Biochemist: The target is a DUF4232 domain-containing protein from Streptomyces.

Target sequence: MTSHLSFSSSGGMAEGEILIHLENTGPSACSMRGFPGLDLKGEDGTVSAVRSDRKAPTVILAPGQDTRFSLRFPPNLGGGSGTTFTSAVVTPPDETHSHTMPLSVSVPADTGSARRITVDPVGSGK

Starting minibinder sequence: DLHAMIKSHSDLIGYIQGLLKEFDLDDEVKEVFYLFIRLLKEGKSAEEIREKVKNSPAYKELSENQKAFFEYLFEAVPAHQ

Backbone model:
Amino acid sequence: MTSHLSFSSSGGMAEGEILIHLENTGPSACSMRGFPGLDLKGEDGTVSAVRSDRKAPTVILAPGQDTRFSLRFPPNLGGGSGTTFTSAVVTPPDETHSHTMPLSVSVPADTGSARRITVDPVGSGK
Amino acid sequence: DLHAMIKSHSDLIGYIQGLLKEFDLDDEVKEVFYLFIRLLKEGKSAEEIREKVKNSPAYKELSENQKAFFEYLFEAVPAHQ
Repeated sequence: MTSHLSFSSSGGMAEGEILIHLENTGPSACSMRGFPGLDLKGEDGTVSAVRSDRKAPTVILAPGQDTRFSLRFPPNLGGGSGTTFTSAVVTPPDETHSHTMPLSVSVPADTGSARRITVDPVGSGK
Repeated sequence: DLHAMIKSHSDLIGYIQGLLKEFDLDDEVKEVFYLFIRLLKEGKSAEEIREKVKNSPAYKELSENQKAFFEYLFEAVPAHQ
């Protein structure tokens, strides 16, 4: 599954939201349901995002179709240098193989707890 | 390319039946597939299939990501049964 997916990111609807896109680059339809794993990595360490409470639909991706999920975090808007992450390790639902991608995320310095960094299920957004 | 592979309603029915066998799908998604198969068996046009499927209660329960897959299937319905 992971070897037939292409990963990219884009800005979300507001500060503190990044959309992670997964495109089916394989020759046949695939399906997925559930929460991805996402670990943010930076010079000061790794933080694993926690699952939100949103319901996970089953999506089917035709060849060339993509889906997405939201990564949410407290934005570093008000003070200090914060904690900066420069990559993400993304694991699709029910997969053991992951994909490492560049991803720039800055959070307030006191965000070391993963409880404030969350992922939605694949395909649960608008 | 699904359009290249599908020459008849029977081909598309077989494809959909294969998806139902391969994947563990939400009940609403399965209901839409069953309706799609029924309309193909009845010889309905691509236009009528799209209209009837999109107006069904099960389809209206789907997320936008789930609906996107059905758009792929609608485009694959052959003009001739």

Structural biologist: The structures and binding effects we discuss, however believable, are computed rather than measured.

Biochemist: What happens with p.Phe23Leu+p.Gln66Tyr in the binder?

Structural biologist: Phe23, in a loop, rests against the target's Ala29, Cys30, Ser31 and Ile60, while Gln66, in helix 5, hydrogen-bonds to the target's Thr58 backbone. The pair is predicted to diminish binding. Both new side chains reach only target Ile60. Lost packing or the lost hydrogen bond could be responsible, and this variant cannot separate them.

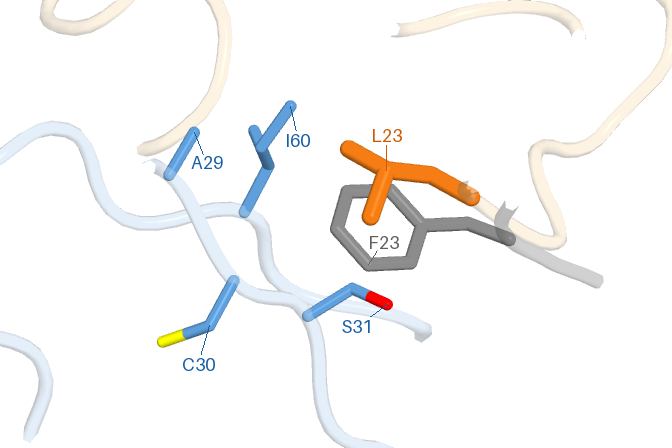
Position 23 in p.Phe23Leu, with the old side chain gray, the new one orange, and target Ala29, Cys30, Ser31 and Ile60 blue. Throughout, dashed lines are the polar contacts of just the one model drawn; the description keeps to bonds found in a majority of the models.

Biochemist: And p.Ser63His+p.Ala68Lys?

Structural biologist: Ser63, in a loop, only grazes target Pro57 and Gly123. Ala68, in helix 5, bonds through its backbone to target Gln65. Predicted affinity rises, and this variant becomes the parent. His63 lies against target Pro57, while Lys68 keeps the backbone bond, leans on target Gln65, and adds a salt bridge and hydrogen bond to target Asp66. The longer side chains probably reach unused surface, though neither can be credited alone.

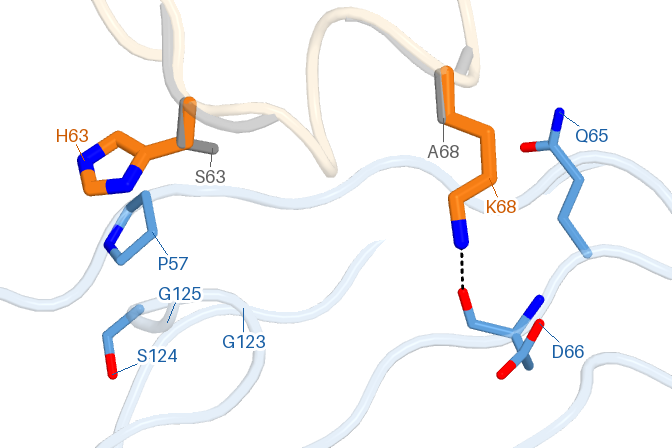
p.Ser63His+p.Ala68Lys near target Pro57, Gln65, Asp66 and Gly123.

Biochemist: What does p.Gln66Trp do to that parent?

Structural biologist: Gln66 still has its hydrogen bond to the target's Thr58 backbone. The mutation is predicted to be severely damaging. No reliable bound arrangement emerges, so I can only infer that the indole is too bulky beside the target's main chain.

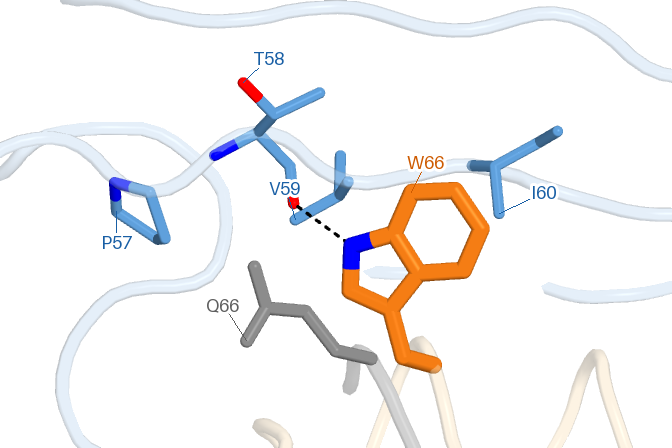
p.Gln66Trp near target Thr58, Val59 and Ile60.

Biochemist: How about p.His63Asn+p.Phe69Trp?

Structural biologist: His63 touches target Pro57, and Phe69, in helix 5, covers target Ala29, Ile60 and Ala62. Together the mutations are predicted to be tolerated, with no clear gain, so the parent stays. Asn63 hydrogen-bonds to the target's Gly123 backbone, and Trp69 covers the same patch as before. That patch seems to accept a larger aromatic ring, although the two effects could offset each other.

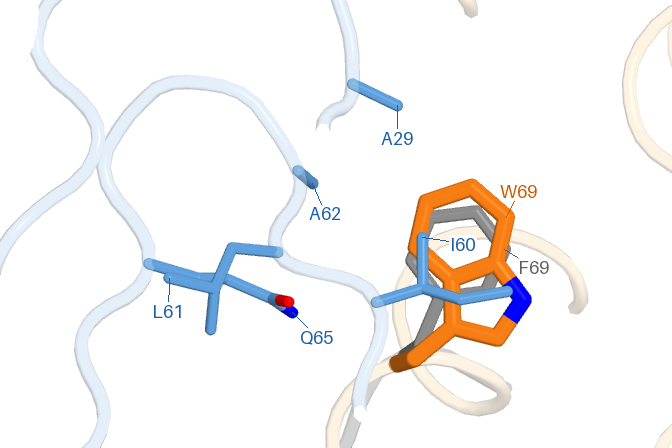
p.Phe69Trp near target Ala29, Ile60 and Ala62.

Biochemist: What about p.Gln66Asn?

Structural biologist: It shortens the side chain bonded to the target's Thr58 backbone by one methylene. This is predicted to boost binding, and it is carried forward into the new parent. Asn66 bonds to the backbone of both target Thr58 and Ile60, so the shorter amide apparently fits that main chain better. Binder His63 also gains contact with target Val59 and Gly123, while binder Lys68 loses its links to target Asp66.

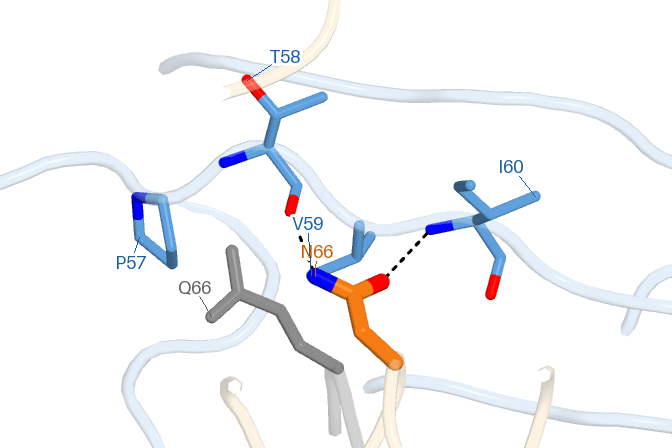
p.Gln66Asn near target Thr58, Val59 and Ile60.

Biochemist: And p.Asn66His?

Structural biologist: Asn66 bridges the backbone of target Thr58 and Ile60. With histidine, predicted affinity falls steeply. Only the Thr58 bond survives, and binder His63 lets go of target Val59 and Gly123. A ring can be polar and still, it seems, lack the amide's fit. The parent keeps Asn66.

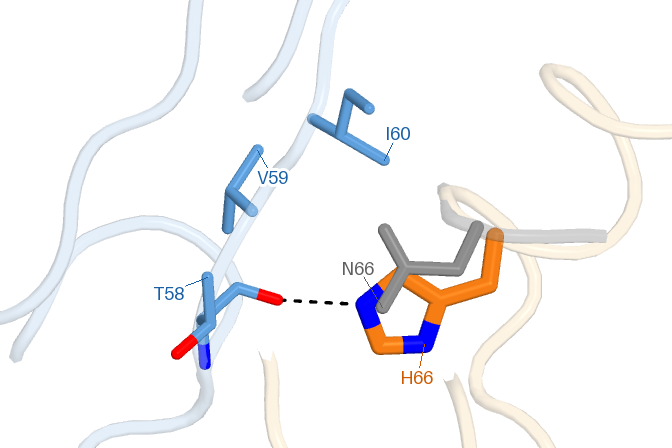
p.Asn66His beside target Thr58, Val59 and Ile60.

Biochemist: How does p.Leu25Val fare?

Structural biologist: Leu25 is a loop residue lying against target Ile60. The swap is predicted to be harmless, but is not kept. Valine touches target Ile60 and Thr58, so a smaller hydrophobic side chain appears sufficient.

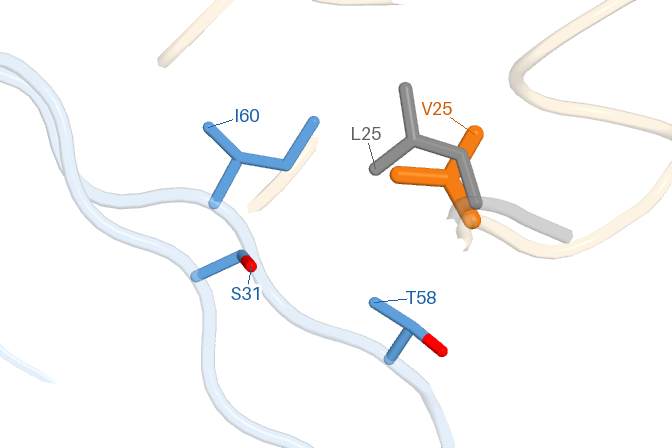
p.Leu25Val near target Thr58 and Ile60.

Biochemist: What about p.Asn65Ile?

Structural biologist: In the parent, Asn65 of helix 5 touches target Val59 and Thr67, and hydrogen-bonds to target Thr67 and the target's Asp66 backbone. Isoleucine is predicted to be harmful. It preserves the packing but cannot form those hydrogen bonds, which suggests that this spot needs polar groups as well as shape.

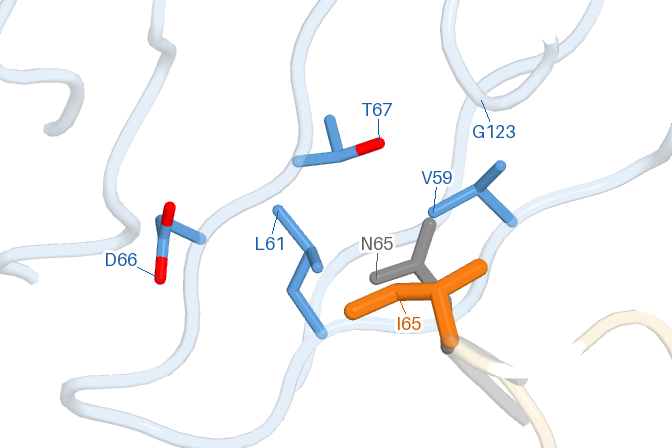
p.Asn65Ile near target Val59, Asp66 and Thr67.

Biochemist: And p.Phe33Leu?

Structural biologist: Phe33 reaches from helix 2 to target Ile60. Predicted affinity hardly moves, and the parent stands. Leu33 has no lasting contact with the target, and binder Asp26 loses its salt bridge to target Arg33 while gaining packing against target Thr58. Neither lost contact looks essential here.

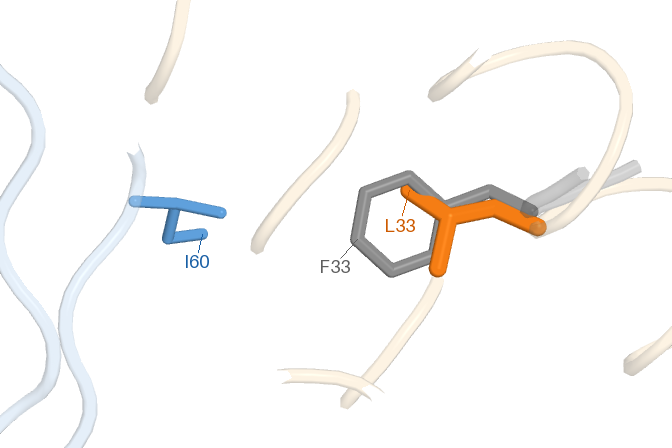
p.Phe33Leu with target Ile60.

Biochemist: What comes of p.Phe69His?

Structural biologist: The parent's Phe69 spans target Ala29, Ile60, Leu61 and Ala62. The mutation is predicted to diminish binding sharply. His69 retains only target Ile60 and Ala62. Its smaller, more polar ring is probably a poor cover for this hydrophobic surface.

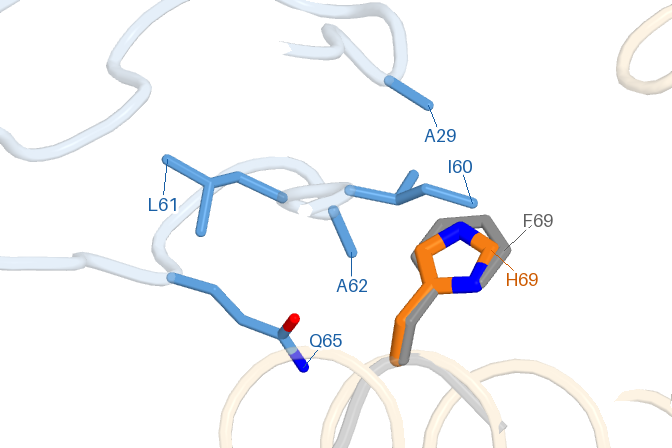
p.Phe69His near target Ala29, Ile60, Leu61 and Ala62.

Biochemist: How about p.Leu19Met+p.His63Tyr?

Structural biologist: Leu19, in helix 1, just brushes target Ala29. His63 contacts target Pro57, Val59 and Gly123, and hydrogen-bonds to that glycine's backbone. The combination is predicted to be damaging. Neither new residue holds on to the target, and binder Asp26 loses its hydrogen bonds to target Thr58. Tyrosine may be too large for the histidine's place, but methionine could share the blame.

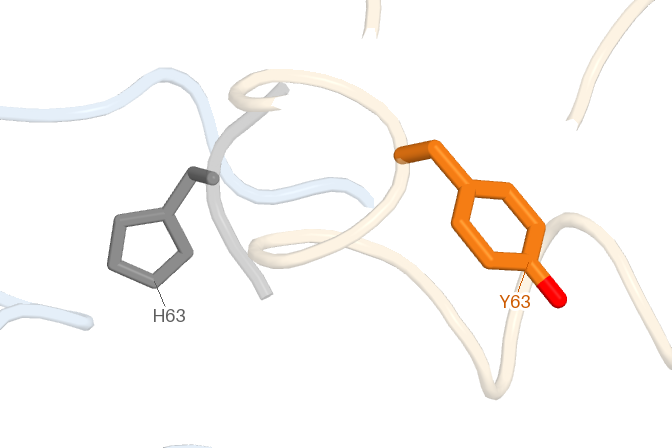
p.His63Tyr, with the old binder overlaid on the new pose and no target residue near enough to draw.

Biochemist: And p.Phe69Leu?

Structural biologist: This replaces the ring over target Ala29, Ile60, Leu61 and Ala62 with a branched aliphatic side chain. Predicted affinity falls a long way. Leu69 reaches only target Ile60, and several other binder contacts loosen. Hydrophobicity alone seems insufficient without a broad, flat face.

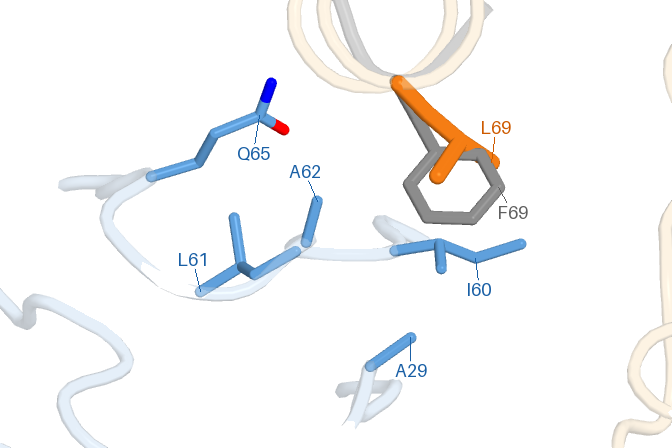
p.Phe69Leu near target Ala29, Ile60, Leu61 and Ala62.

Biochemist: What does p.Leu25Ile do?

Structural biologist: Leu25 has target Ile60 as its partner. Its isomer is predicted to be tolerated, without displacing the parent. Ile25 makes the same contact, so the position of the branch appears to matter little.

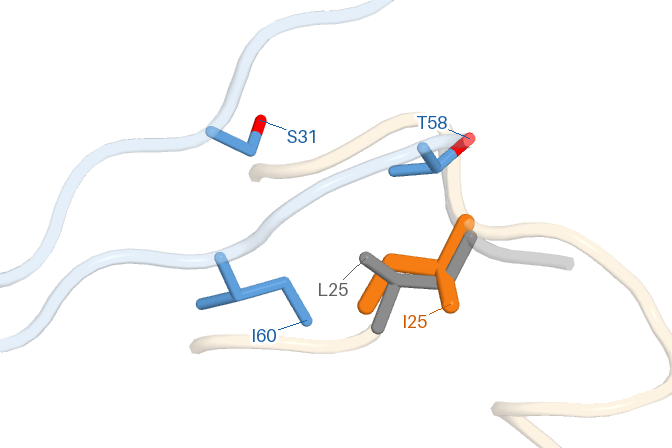
p.Leu25Ile near target Ser31, Thr58 and Ile60.

Biochemist: And p.Phe69Asn?

Structural biologist: Here an amide replaces the ring lying across target Ala29 and Ile60 through Ala62. That is predicted to be very harmful. The complex has no dependable modelled structure, plausibly because asparagine offers neither the area nor the nonpolar character of phenylalanine.

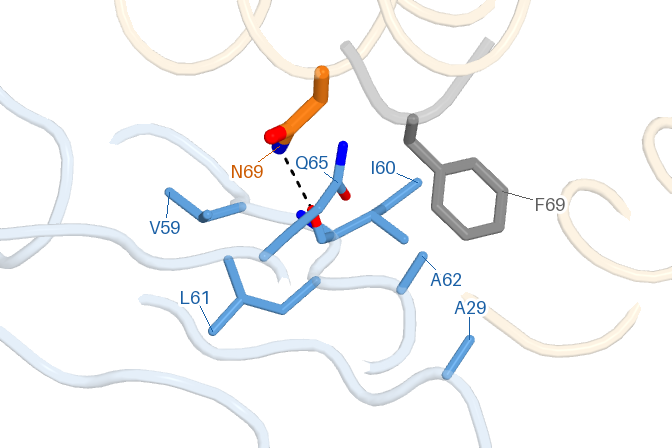
p.Phe69Asn near target Ala29, Ile60, Leu61 and Ala62.

Biochemist: What about p.Asn66Phe+p.Lys68Asp?

Structural biologist: Asn66 bonds to the backbone of target Thr58 and Ile60. Lys68 rests against target Gln65 and bonds to it through its own backbone. The pair is predicted to diminish binding greatly. Phe66 touches the same target residues without hydrogen bonding, while Asp68 keeps the backbone bond and forms a salt bridge with target Lys126. Binder Asp26 also loses its bonds to target Thr58. Given the other rings at position 66, I suspect the phenylalanine, though its effect is not isolated.

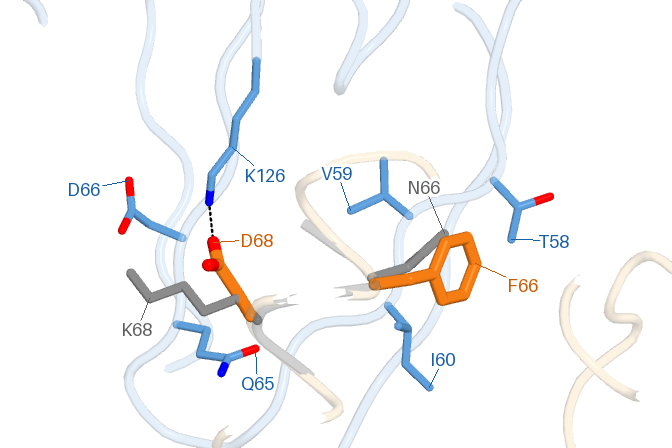
p.Asn66Phe+p.Lys68Asp near target Thr58, Ile60, Gln65 and Lys126.

Biochemist: How does p.His80Asn fare?

Structural biologist: His80 sits in a loop near the binder's C-terminus, without a persistent target contact. The change is predicted to be harmless, and the parent stays. Asn80 makes no steady contact either, as expected away from the interface.

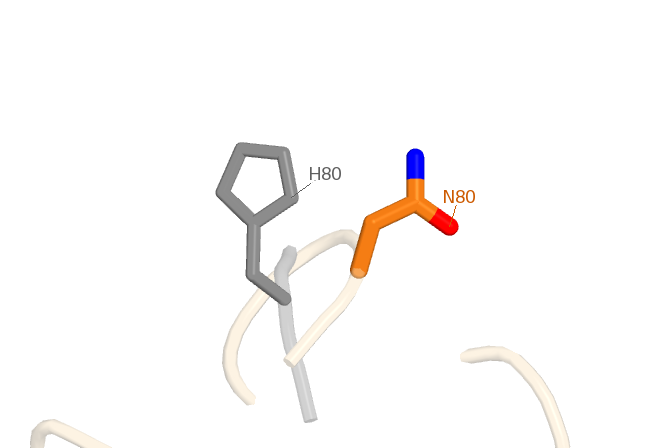
p.His80Asn, with no target residue within drawing range.

Biochemist: And p.Leu25Met?

Structural biologist: Again the starting point is leucine against target Ile60. Predicted affinity is essentially unchanged, so leucine stays. Methionine maintains the contact, reinforcing the impression that various aliphatic side chains serve here.

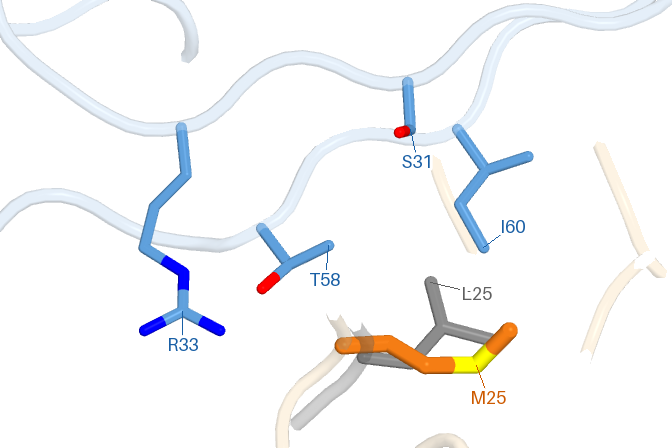
p.Leu25Met near target Ser31, Arg33, Thr58 and Ile60.

Biochemist: What about p.Lys68Gln+p.Tyr72Val?

Structural biologist: Lys68 has its packing and backbone bond with target Gln65, and Tyr72, farther along helix 5, lies over target Ala62 and Pro63. The pair is predicted to be tolerated, though it is not adopted. Gln68 keeps only the backbone bond, and Val72 merely skims target Ala62 and Gln65. The lost packing is probably peripheral.

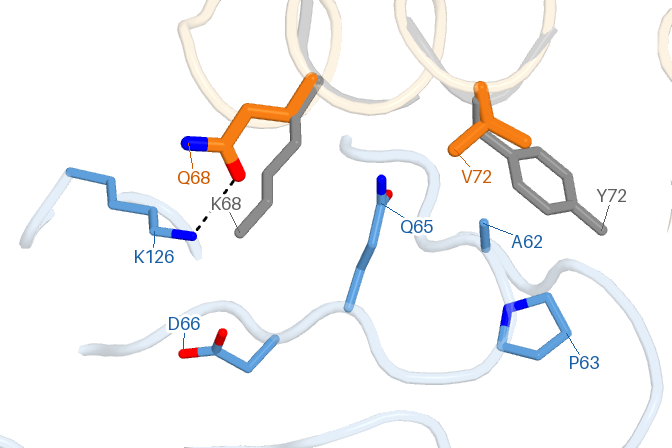
p.Lys68Gln+p.Tyr72Val near target Ala62, Pro63 and Gln65.

Biochemist: And p.Lys68Asn?

Structural biologist: This changes only the lysine beside target Gln65. Predicted affinity stays about level, and the parent is retained. Asn68 loses the packing but preserves the backbone bond, which needs no particular side chain. The positive charge therefore seems dispensable in this parent.

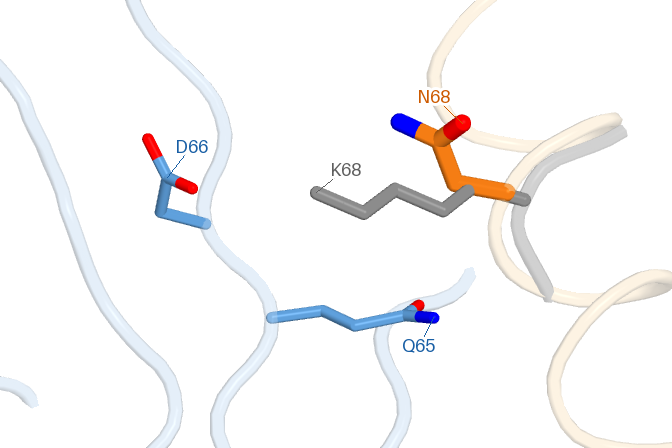
p.Lys68Asn near target Gln65 and Asp66.

Biochemist: Which design comes out best overall?

Structural biologist: The one carrying p.Ser63His+p.Gln66Asn+p.Ala68Lys. It is predicted to bind far better than the starting design, with a confidently modelled interface.

Its sequence is: DLHAMIKSHSDLIGYIQGLLKEFDLDDEVKEVFYLFIRLLKEGKSAEEIREKVKNSPAYKELHENNKKFFEYLFEAVPAHQ

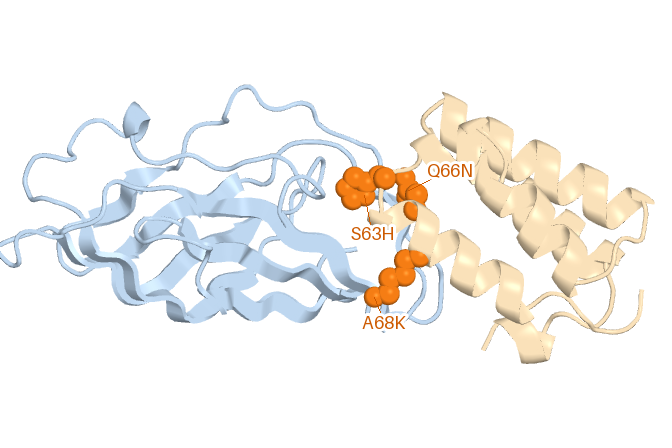
The whole final complex, with the target pale blue, the binder pale orange and the side chains that differ from the start as orange spheres.

Biochemist: So what does this target want from a binder?

Structural biologist: The predictions favor hydrophobic cover around the target's Ile60, flanked by hydrogen bonds to its exposed backbone. Binder position 69 needs a broad aromatic face. Phenylalanine serves, and tryptophan appears acceptable in a paired change, whereas histidine, leucine and asparagine are strongly disfavored. Binder position 66 is best as asparagine, bridging the backbone of target Thr58 and Ile60, and every variant with a ring there fares worse. Binder position 65 favors asparagine's hydrogen bonds to target Asp66 and Thr67 over packing alone.

The evidence for keeping the binder's Phe23 and His63 is weaker, since those positions change only in pairs. Binder position 25 accepts several aliphatic residues, and positions 33, 68, 72 and 80 show some latitude. Above all, the predictions argue against shrinking the aromatic at binder position 69 or replacing the amides at 65 and 66 with bulky or purely hydrophobic side chains.